Tuning a nanobody against a phage antirepressor protein

The starting design is a 124-residue nanobody (VHH), modelled with all three CDR loops against a phage antirepressor protein, or possibly one domain of it.

Target: METKIALFKGRRIRKALHNKEWWFVIADIVEVLTDSVQVGGYIKDMRRRDPELNKGWGQIATPLSIQTEGGVQQLNCANTERITI

Starting design: DVQLVESGGGLVQPGGSLRLSCAYSGSSFIIFAMDWYRQAPGKERELVAGILGLGRGYADSTNYADSVKGRFTISRDSAKNTVYLQMNSLKPEDTAVYYCNAGALRGKTVYDYWGQGTQVTVSS

Folding the sequences together gives this model.
Amino acid sequence: METKIALFKGRRIRKALHNKEWWFVIADIVEVLTDSVQVGGYIKDMRRRDPELNKGWGQIATPLSIQTEGGVQQLNCANTERITI
Amino acid sequence: DVQLVESGGGLVQPGGSLRLSCAYSGSSFIIFAMDWYRQAPGKERELVAGILGLGRGYADSTNYADSVKGRFTISRDSAKNTVYLQMNSLKPEDTAVYYCNAGALRGKTVYDYWGQGTQVTVSS
Repeated sequence: METKIALFKGRRIRKALHNKEWWFVIADIVEVLTDSVQVGGYIKDMRRRDPELNKGWGQIATPLSIQTEGGVQQLNCANTERITI
Repeated sequence: DVQLVESGGGLVQPGGSLRLSCAYSGSSFIIFAMDWYRQAPGKERELVAGILGLGRGYADSTNYADSVKGRFTISRDSAKNTVYLQMNSLKPEDTAVYYCNAGALRGKTVYDYWGQGTQVTVSS
């Protein structure tokens, strides 16, 4: 497993290659788009307000091993199939 | 490449409404987010509203600047490849050029694309 960085709006989005696809850390995307310092709380509130999102969360987010400053951690990631408008 | 075309701007009196459209097109990219920004003369460009697509076919996550909450609504129509900004109860301070910005994915890389902007003027 290799953790890499994509730049989005000059901000870092962590990503990993998994099963021959790129998967992106959801919290990093949300942080860039919302400028939130409490991303975990933001995502929890988002899921609470949207029952269909909450019901489908397991089909959107897949925990993957991602390098962090505190070592390798399991972080929720999405590939391109799971994040689109 | 992704192309973004804004429309729907114009002159409106205070208290009026406008609906902005951002039509997007392009091949080989996945659009995962669309934002509206605005820039008034002499000011920095600021985020107005955003939409993040989580799980195609589920629901979109939306967010708003405090100054527009309750007055503006972002929405999408994927069949028309268009994102909308409904602007109600317009105030002179909403006067700005409004830009759409797309977050796009292609393979390992994340891109952002900007439209050319559409002018909104709120004046008596």

The structures and effects on binding described here are a model's predictions, not measurements. Numbering runs sequentially along each chain rather than following an antibody scheme.

The binder's Ile31 and Gly53 form backbone hydrogen bonds with the target's tail, at Ile85 and Thr84. Binder Phe32 packs against target Phe8, Ile29 and Ile83. CDR2 reaches the target helices bearing Met46, Leu53 and Ile60, while CDR3 lies across the strands bearing Phe8, Trp22 and Phe24. Each mutant is built from, and compared with, the baseline, meaning the best design so far.

What happens when Y58R is combined with D112A? The binder's Tyr58 packs on target Glu52, Gly56 and Ile60 and hydrogen-bonds to Gln59, while its Asp112 rests on target Phe8. Predicted affinity is far lower, and the mutant has no reliable pose. Arginine might seem a good partner for Glu52, but it may replace the ring's packing poorly. Either edit could be responsible.

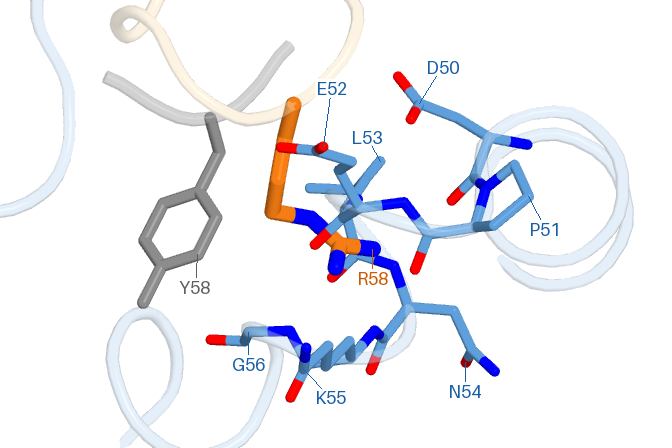
Y58R laid onto the baseline's pose near target Glu52, Leu53 and Gly56, with the old side chain gray, the new one orange and target residues blue. These views use one predicted model apiece and draw its polar contacts as dashes; a bond that most other predictions lack is treated as absent in the text.

What does R56W do? Arg56, in CDR2, lies against the target's Thr84. The edit is predicted to destabilize the complex, and the model cannot place the binder with confidence. A rigid indole may fit less easily beside the target's tail than a flexible, charged chain.

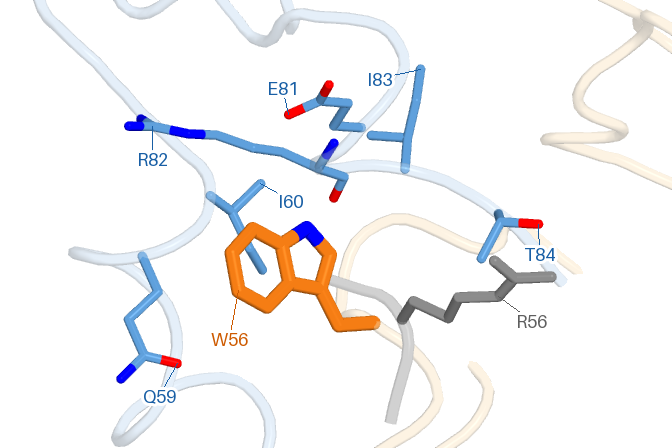
R56W beside target Glu81, Arg82 and Thr84.

How do L54E and Y58K fare together? The binder's Leu54 sits among target Met46, Leu53 and Ile83, and Tyr58 lies along Glu52, Gly56 and Ile60. This mutant is expected to be a much weaker binder, with no dependable pose. Putting a carboxylate among greasy side chains is probably costly, although the lysine may contribute too.

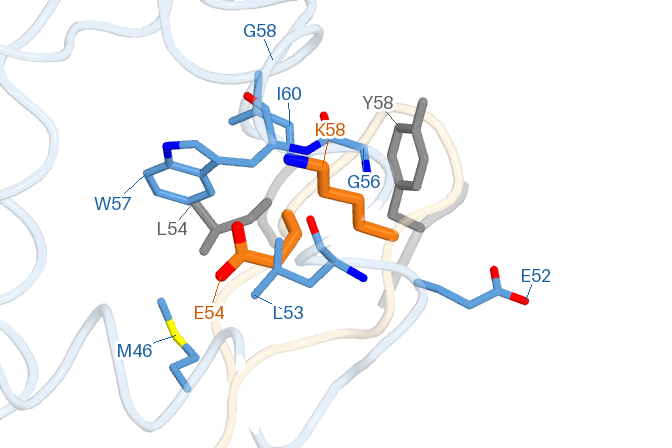
L54E and Y58K laid onto the baseline's pose near target Met46, Glu52, Leu53 and Ile60.

What about A33Q, where the binder's small Ala33 meets target Leu33? The predicted effect is negative. Glutamine still touches that leucine, and binder Asn63 joins it, but binder Val110 loses target Phe24. A long polar side chain at this nonpolar spot may nudge the binder out of position.

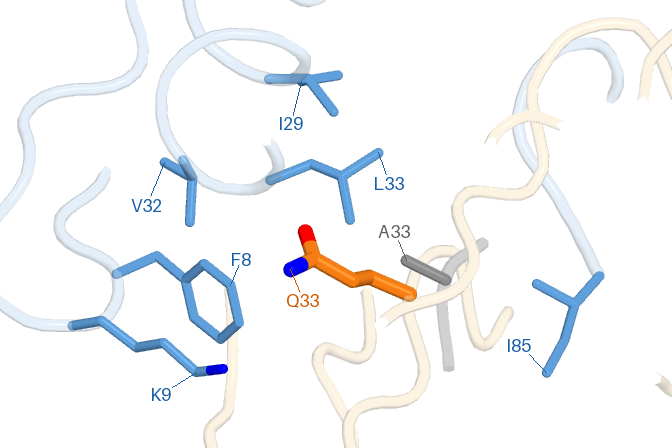
A33Q near target Ile29, Val32 and Leu33.

What follows from F32L with L52M? Binder Phe32 packs on target Phe8, Ile29 and Ile83, and binder Leu52 on target Leu33 and Ile83. The pair is predicted to be strongly deleterious, and no convincing pose emerges. Both replacements are hydrophobic, so shape presumably matters here, though we cannot separate the lost ring from the more flexible methionine.

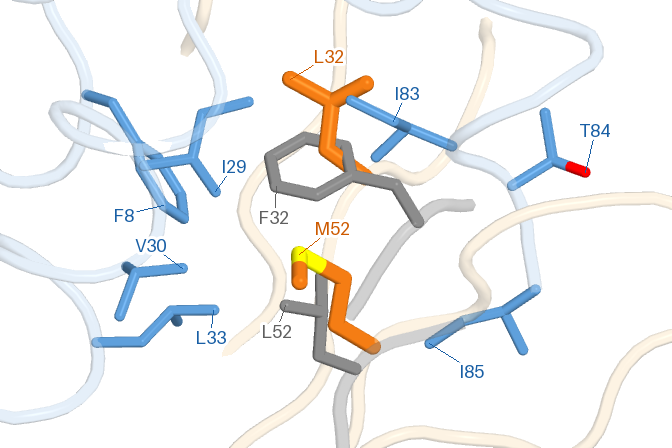
F32L and L52M among target Phe8, Ile29, Leu33 and Ile83.

How does the complex respond to Y58H and A59H? Binder Tyr58 has its packing and its hydrogen bond to target Gln59, whereas binder Ala59 only grazes target Asp50. Predicted affinity falls sharply, and the pose becomes uncertain. The histidines may be too polar or too crowded against this helical surface.

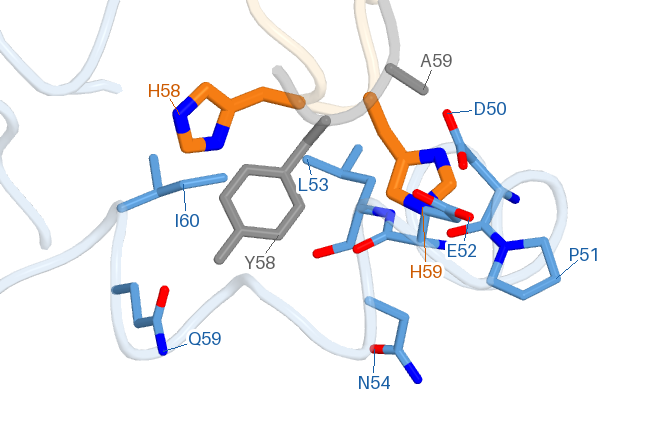
Y58H and A59H laid onto the baseline's pose near target Asp50, Glu52 and Gln59.

What comes of I31T with A59P? Binder Ile31 packs on target Ile85 and hydrogen-bonds to the tail through its backbone, and Ala59 brushes target Asp50. The edits are predicted to destabilize the complex greatly, leaving no trustworthy pose. Threonine offers less nonpolar surface and proline could distort CDR2, so either might be the cause.

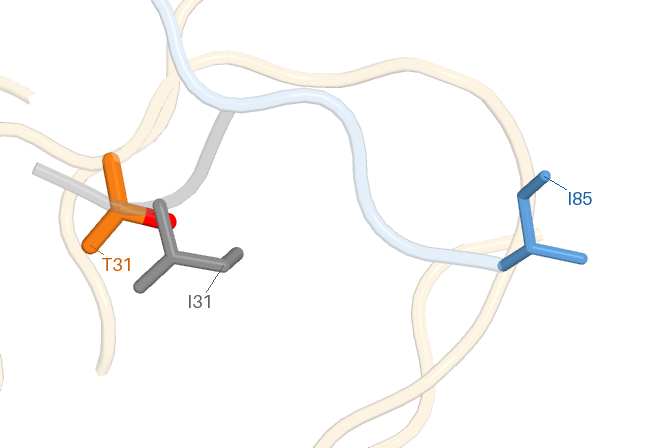
I31T beside target Ile85.

What do A33V and V110F bring? Binder Ala33 touches target Leu33, and Val110, in CDR3, covers target Ala6, Phe8 and Phe24. The pair is predicted to be about neutral. Both keep their partners, with Val33 also reaching target Phe8 and Phe110 reaching target Ile13, and binder Lys108 now packs on target Lys15. Larger nonpolar groups appear to fit, but added contact need not improve a design. The baseline stays as it is.

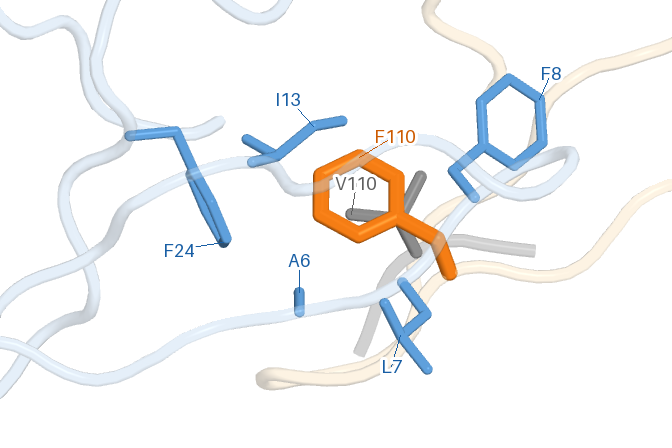
V110F over target Ala6, Phe8, Ile13 and Phe24.

And G53S with V110T? Binder Gly53 makes a backbone hydrogen bond with target Thr84, and Val110 lies on the Ala6, Phe8 and Phe24 patch. The predicted effect is strongly negative, with no settled pose. Serine could crowd the backbone pairing, while threonine brings a hydroxyl onto a hydrophobic surface.

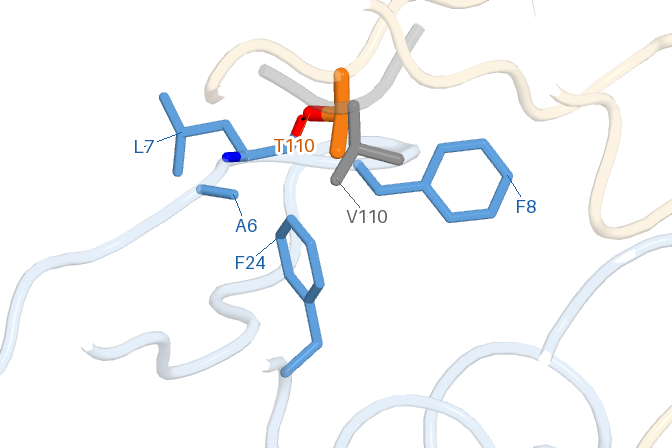
V110T over target Ala6, Phe8 and Phe24.

What is the effect of G107F, at a CDR3 glycine that only skims target Trp22 and Phe24? The mutant is expected to be a weaker binder, and its placement is unreliable. Despite the aromatic neighbours, the loop may need glycine's small size or backbone freedom.

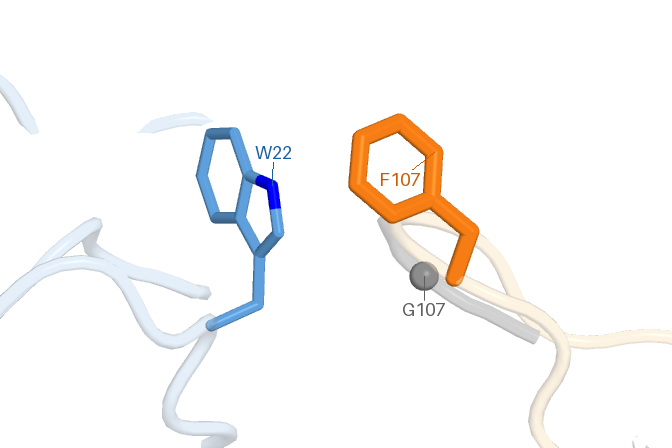
G107F near target Trp22.

How does V110S do on its own, at the binder valine covering target Ala6, Phe8 and Phe24? Predicted affinity is much lower, and the model finds no firm pose. This isolates the position and suggests that the patch needs nonpolar cover, which fits the earlier threonine and phenylalanine mutants as well.

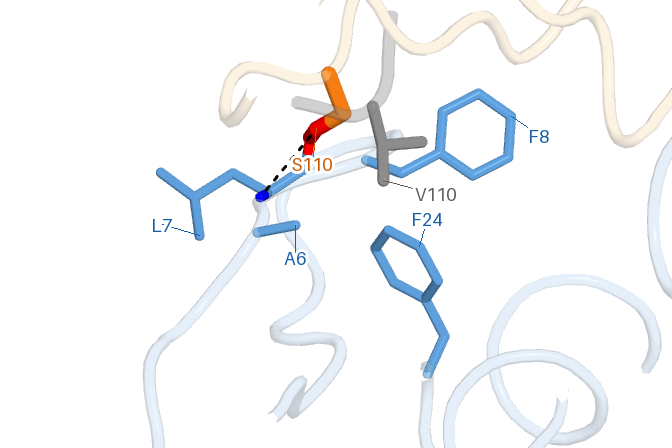
V110S over target Ala6, Phe8 and Phe24.

What if I30F is paired with I31L? Binder Ile30 packs on target Thr80 and Thr84, and Ile31 holds target Ile85. The combination is predicted to be highly deleterious, and the pose is again unresolved. A bulky ring or altered branching might disturb CDR1's fit against the tail.

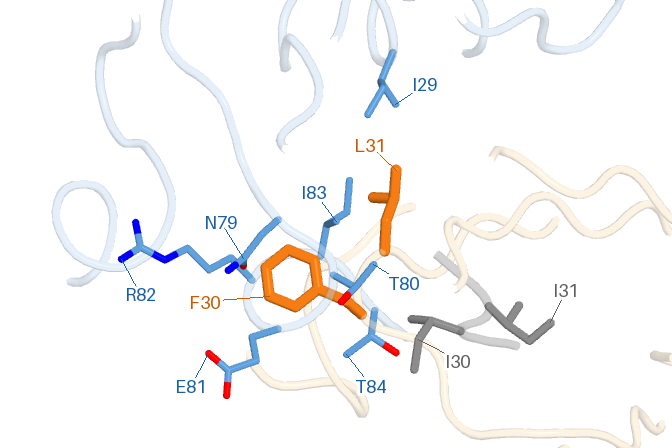
I30F and I31L laid onto the baseline's pose near target Thr80, Glu81 and Thr84.

Where do Y58L and L105F take us? Binder Tyr58 contacts target Glu52, Gly56, Gln59 and Ile60, and Leu105, in CDR3, packs on target Phe24 and Thr80. Together they are predicted to stabilize the complex greatly, and both enter the baseline. Phe105 keeps the leucine's partners and extends to target Ile29 and Ile83, while Leu58 hardly touches target Glu52. Elsewhere, binder Asp112 gains a salt bridge to target Lys9, binder Leu54 loses Met46, and Val110 loses Ala6. Better filling of the hydrophobic site by Phe105 is a plausible explanation, but neither edit is tested alone. Tyr58's contacts are apparently dispensable here, so the earlier losses may reflect its polar replacements or their companion edits.

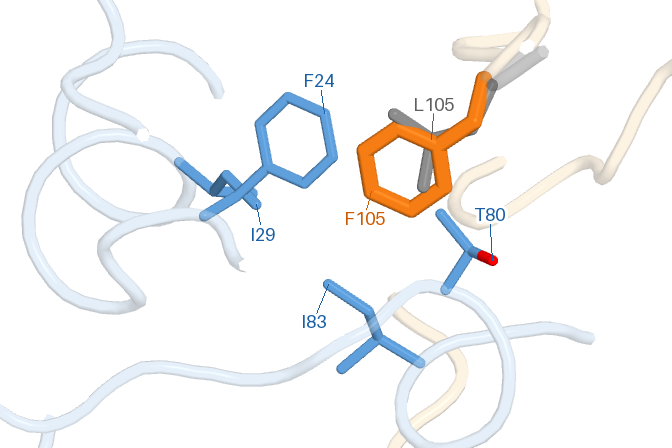
L105F among target Phe24, Ile29, Thr80 and Ile83.

What do I31Y and G103S do to this baseline? Binder Ile31 lies on target Ile85, and Gly103 has only slight contact with target Phe8. The mutant is expected to be a far weaker binder. Tyr31 keeps Ile85 but loses the hydrogen bond to Thr84, and Ser103 now packs on Phe8. Binder Phe105 loses target Ile29, and Asp112 loses Phe8 and its salt bridge to Lys9. The added bulk may shift both loops.

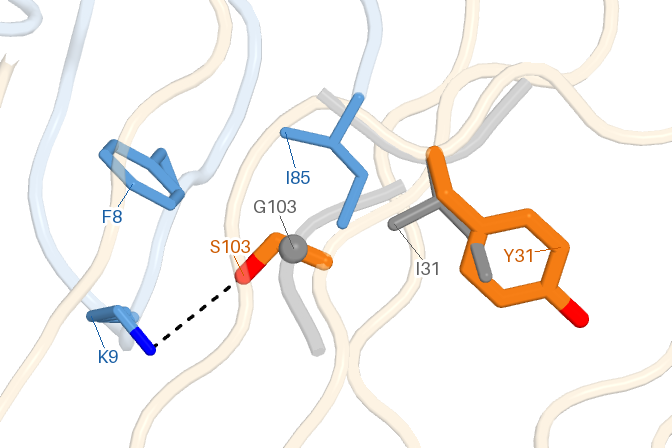
I31Y and G103S with target Phe8, Lys9 and Ile85.

How about I30R with K108D? Binder Ile30 now packs on target Thr84, while binder Lys108 rests on target Trp22 and hydrogen-bonds through its backbone to Lys15. Predicted affinity is higher, and both edits are carried forward. Arg30 hydrogen-bonds to target Thr80 and packs on Glu81. Asp108 keeps the old contacts and adds a salt bridge to target Lys15, which previously had a like charge nearby. Better charge matching probably helps, though each edit's share is unknown.

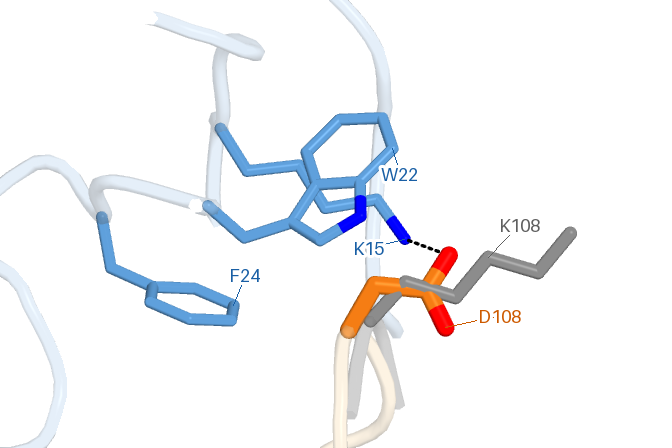
K108D beside target Lys15, Trp22 and Phe24.

What does Y111F change, given that binder Tyr111 scarcely meets target Phe8? The predicted effect is essentially nil, and the edit is not kept. Phenylalanine makes the same glancing contact, so the hydroxyl seems to matter little.

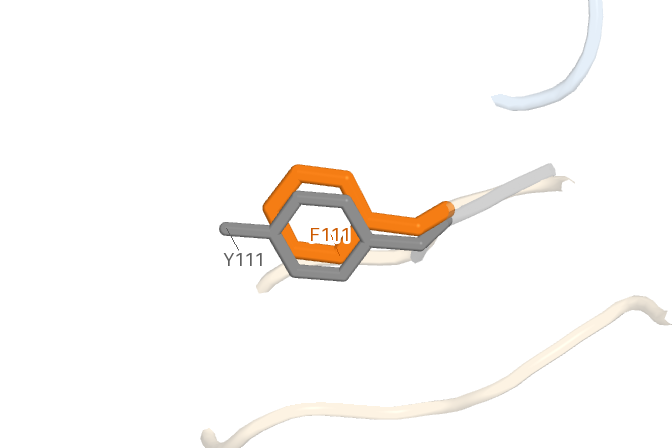
Y111F, with no target residue close enough to be drawn.

And Y111P, replacing that same lightly engaged tyrosine? It is predicted to be beneficial and joins the baseline. Proline has no steady target contact, but the surroundings rearrange. Target Lys9 trades its salt bridge with binder Asp112 for one with Asp35, plus a hydrogen bond from Tyr37. At the tail, binder Ser78 gains a hydrogen bond to target Ile85, while binder Gly57 loses one to Thr84. Proline may act indirectly, restricting the CDR3 backbone as neither aromatic residue does.

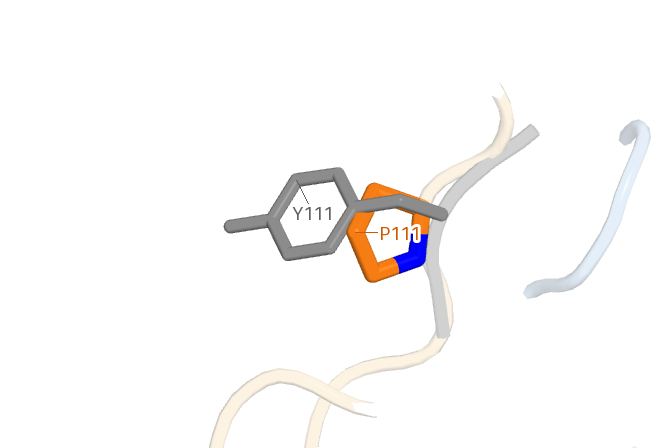
Y111P, with no target residue near enough to be shown.

What happens with F32Y, adding a hydroxyl to the binder ring that packs on target Phe8, Ile29 and Ile83? The edit is predicted to destabilize the complex severely. Yet tyrosine keeps those partners, binder Arg56 and Gly57 gain backbone bonds to target Arg82 and Thr84, and Val110 regains target Ala6. The contacts do not explain the result, but burying a hydroxyl among hydrophobic groups may be costly.

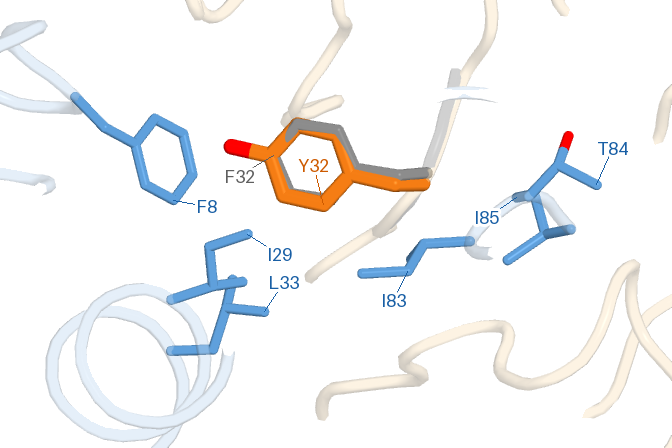
F32Y among target Phe8, Ile29, Leu33 and Ile83.

What is the result of L54V with G55W? Binder Leu54 now packs on target Leu53 and Ile60, and Gly55 forms a backbone hydrogen bond with target Arg82. Predicted affinity is lower. Those contacts persist and Trp55 adds packing on Arg82, but binder Ser78 loses its bond to target Ile85. Valine may fill its site less well, or tryptophan may strain the loop.

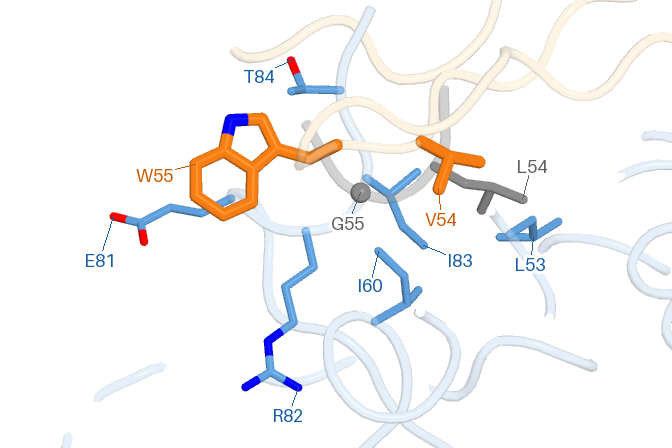
L54V and G55W near target Leu53, Ile60 and Arg82.

The best design overall carries I30R, Y58L, L105F, K108D and Y111P. It is expected to be a much stronger binder than the start, and its interface is modelled with confidence, including a salt bridge from binder Arg30 to target Glu81.

Final design: DVQLVESGGGLVQPGGSLRLSCAYSGSSFRIFAMDWYRQAPGKERELVAGILGLGRGLADSTNYADSVKGRFTISRDSAKNTVYLQMNSLKPEDTAVYYCNAGAFRGDTVPDYWGQGTQVTVSS

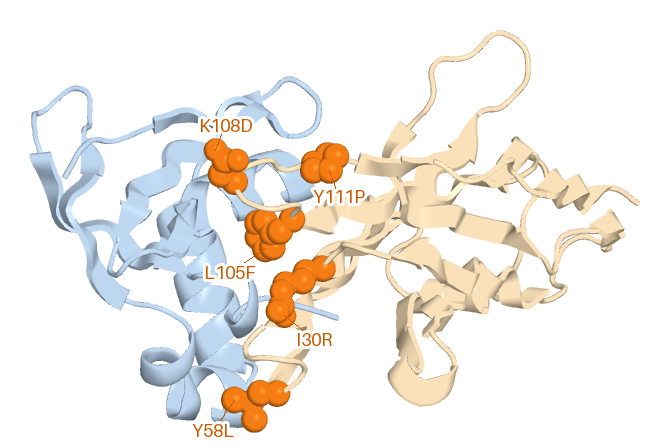
The final complex, with the target pale blue, the binder pale orange and the side chains that differ from the start as orange spheres.

What, then, does this target want from a binder? The predictions favor well-fitted nonpolar side chains over its Phe8, Phe24, Ile29 and Ile83: phenylalanine at binder position 32, a hydrophobe such as valine at 110, and phenylalanine at 105, adopted together with leucine at 58. They favor keeping Ile31, Gly53 and Gly55 for backbone pairing with the target's tail, and Leu54 against its helices, although that evidence comes from paired edits.

Around this core, the predictions favor arginine at binder position 30 near target Glu81, aspartate at 108 facing target Lys15, acidic and polar partners such as Asp35 and Tyr37 for target Lys9, and proline at 111 to shape CDR3. They argue against Tyr32, Gln33 and Ser110, which bring polar groups to hydrophobic sites, and against the bulky rings of Trp56 and Phe107.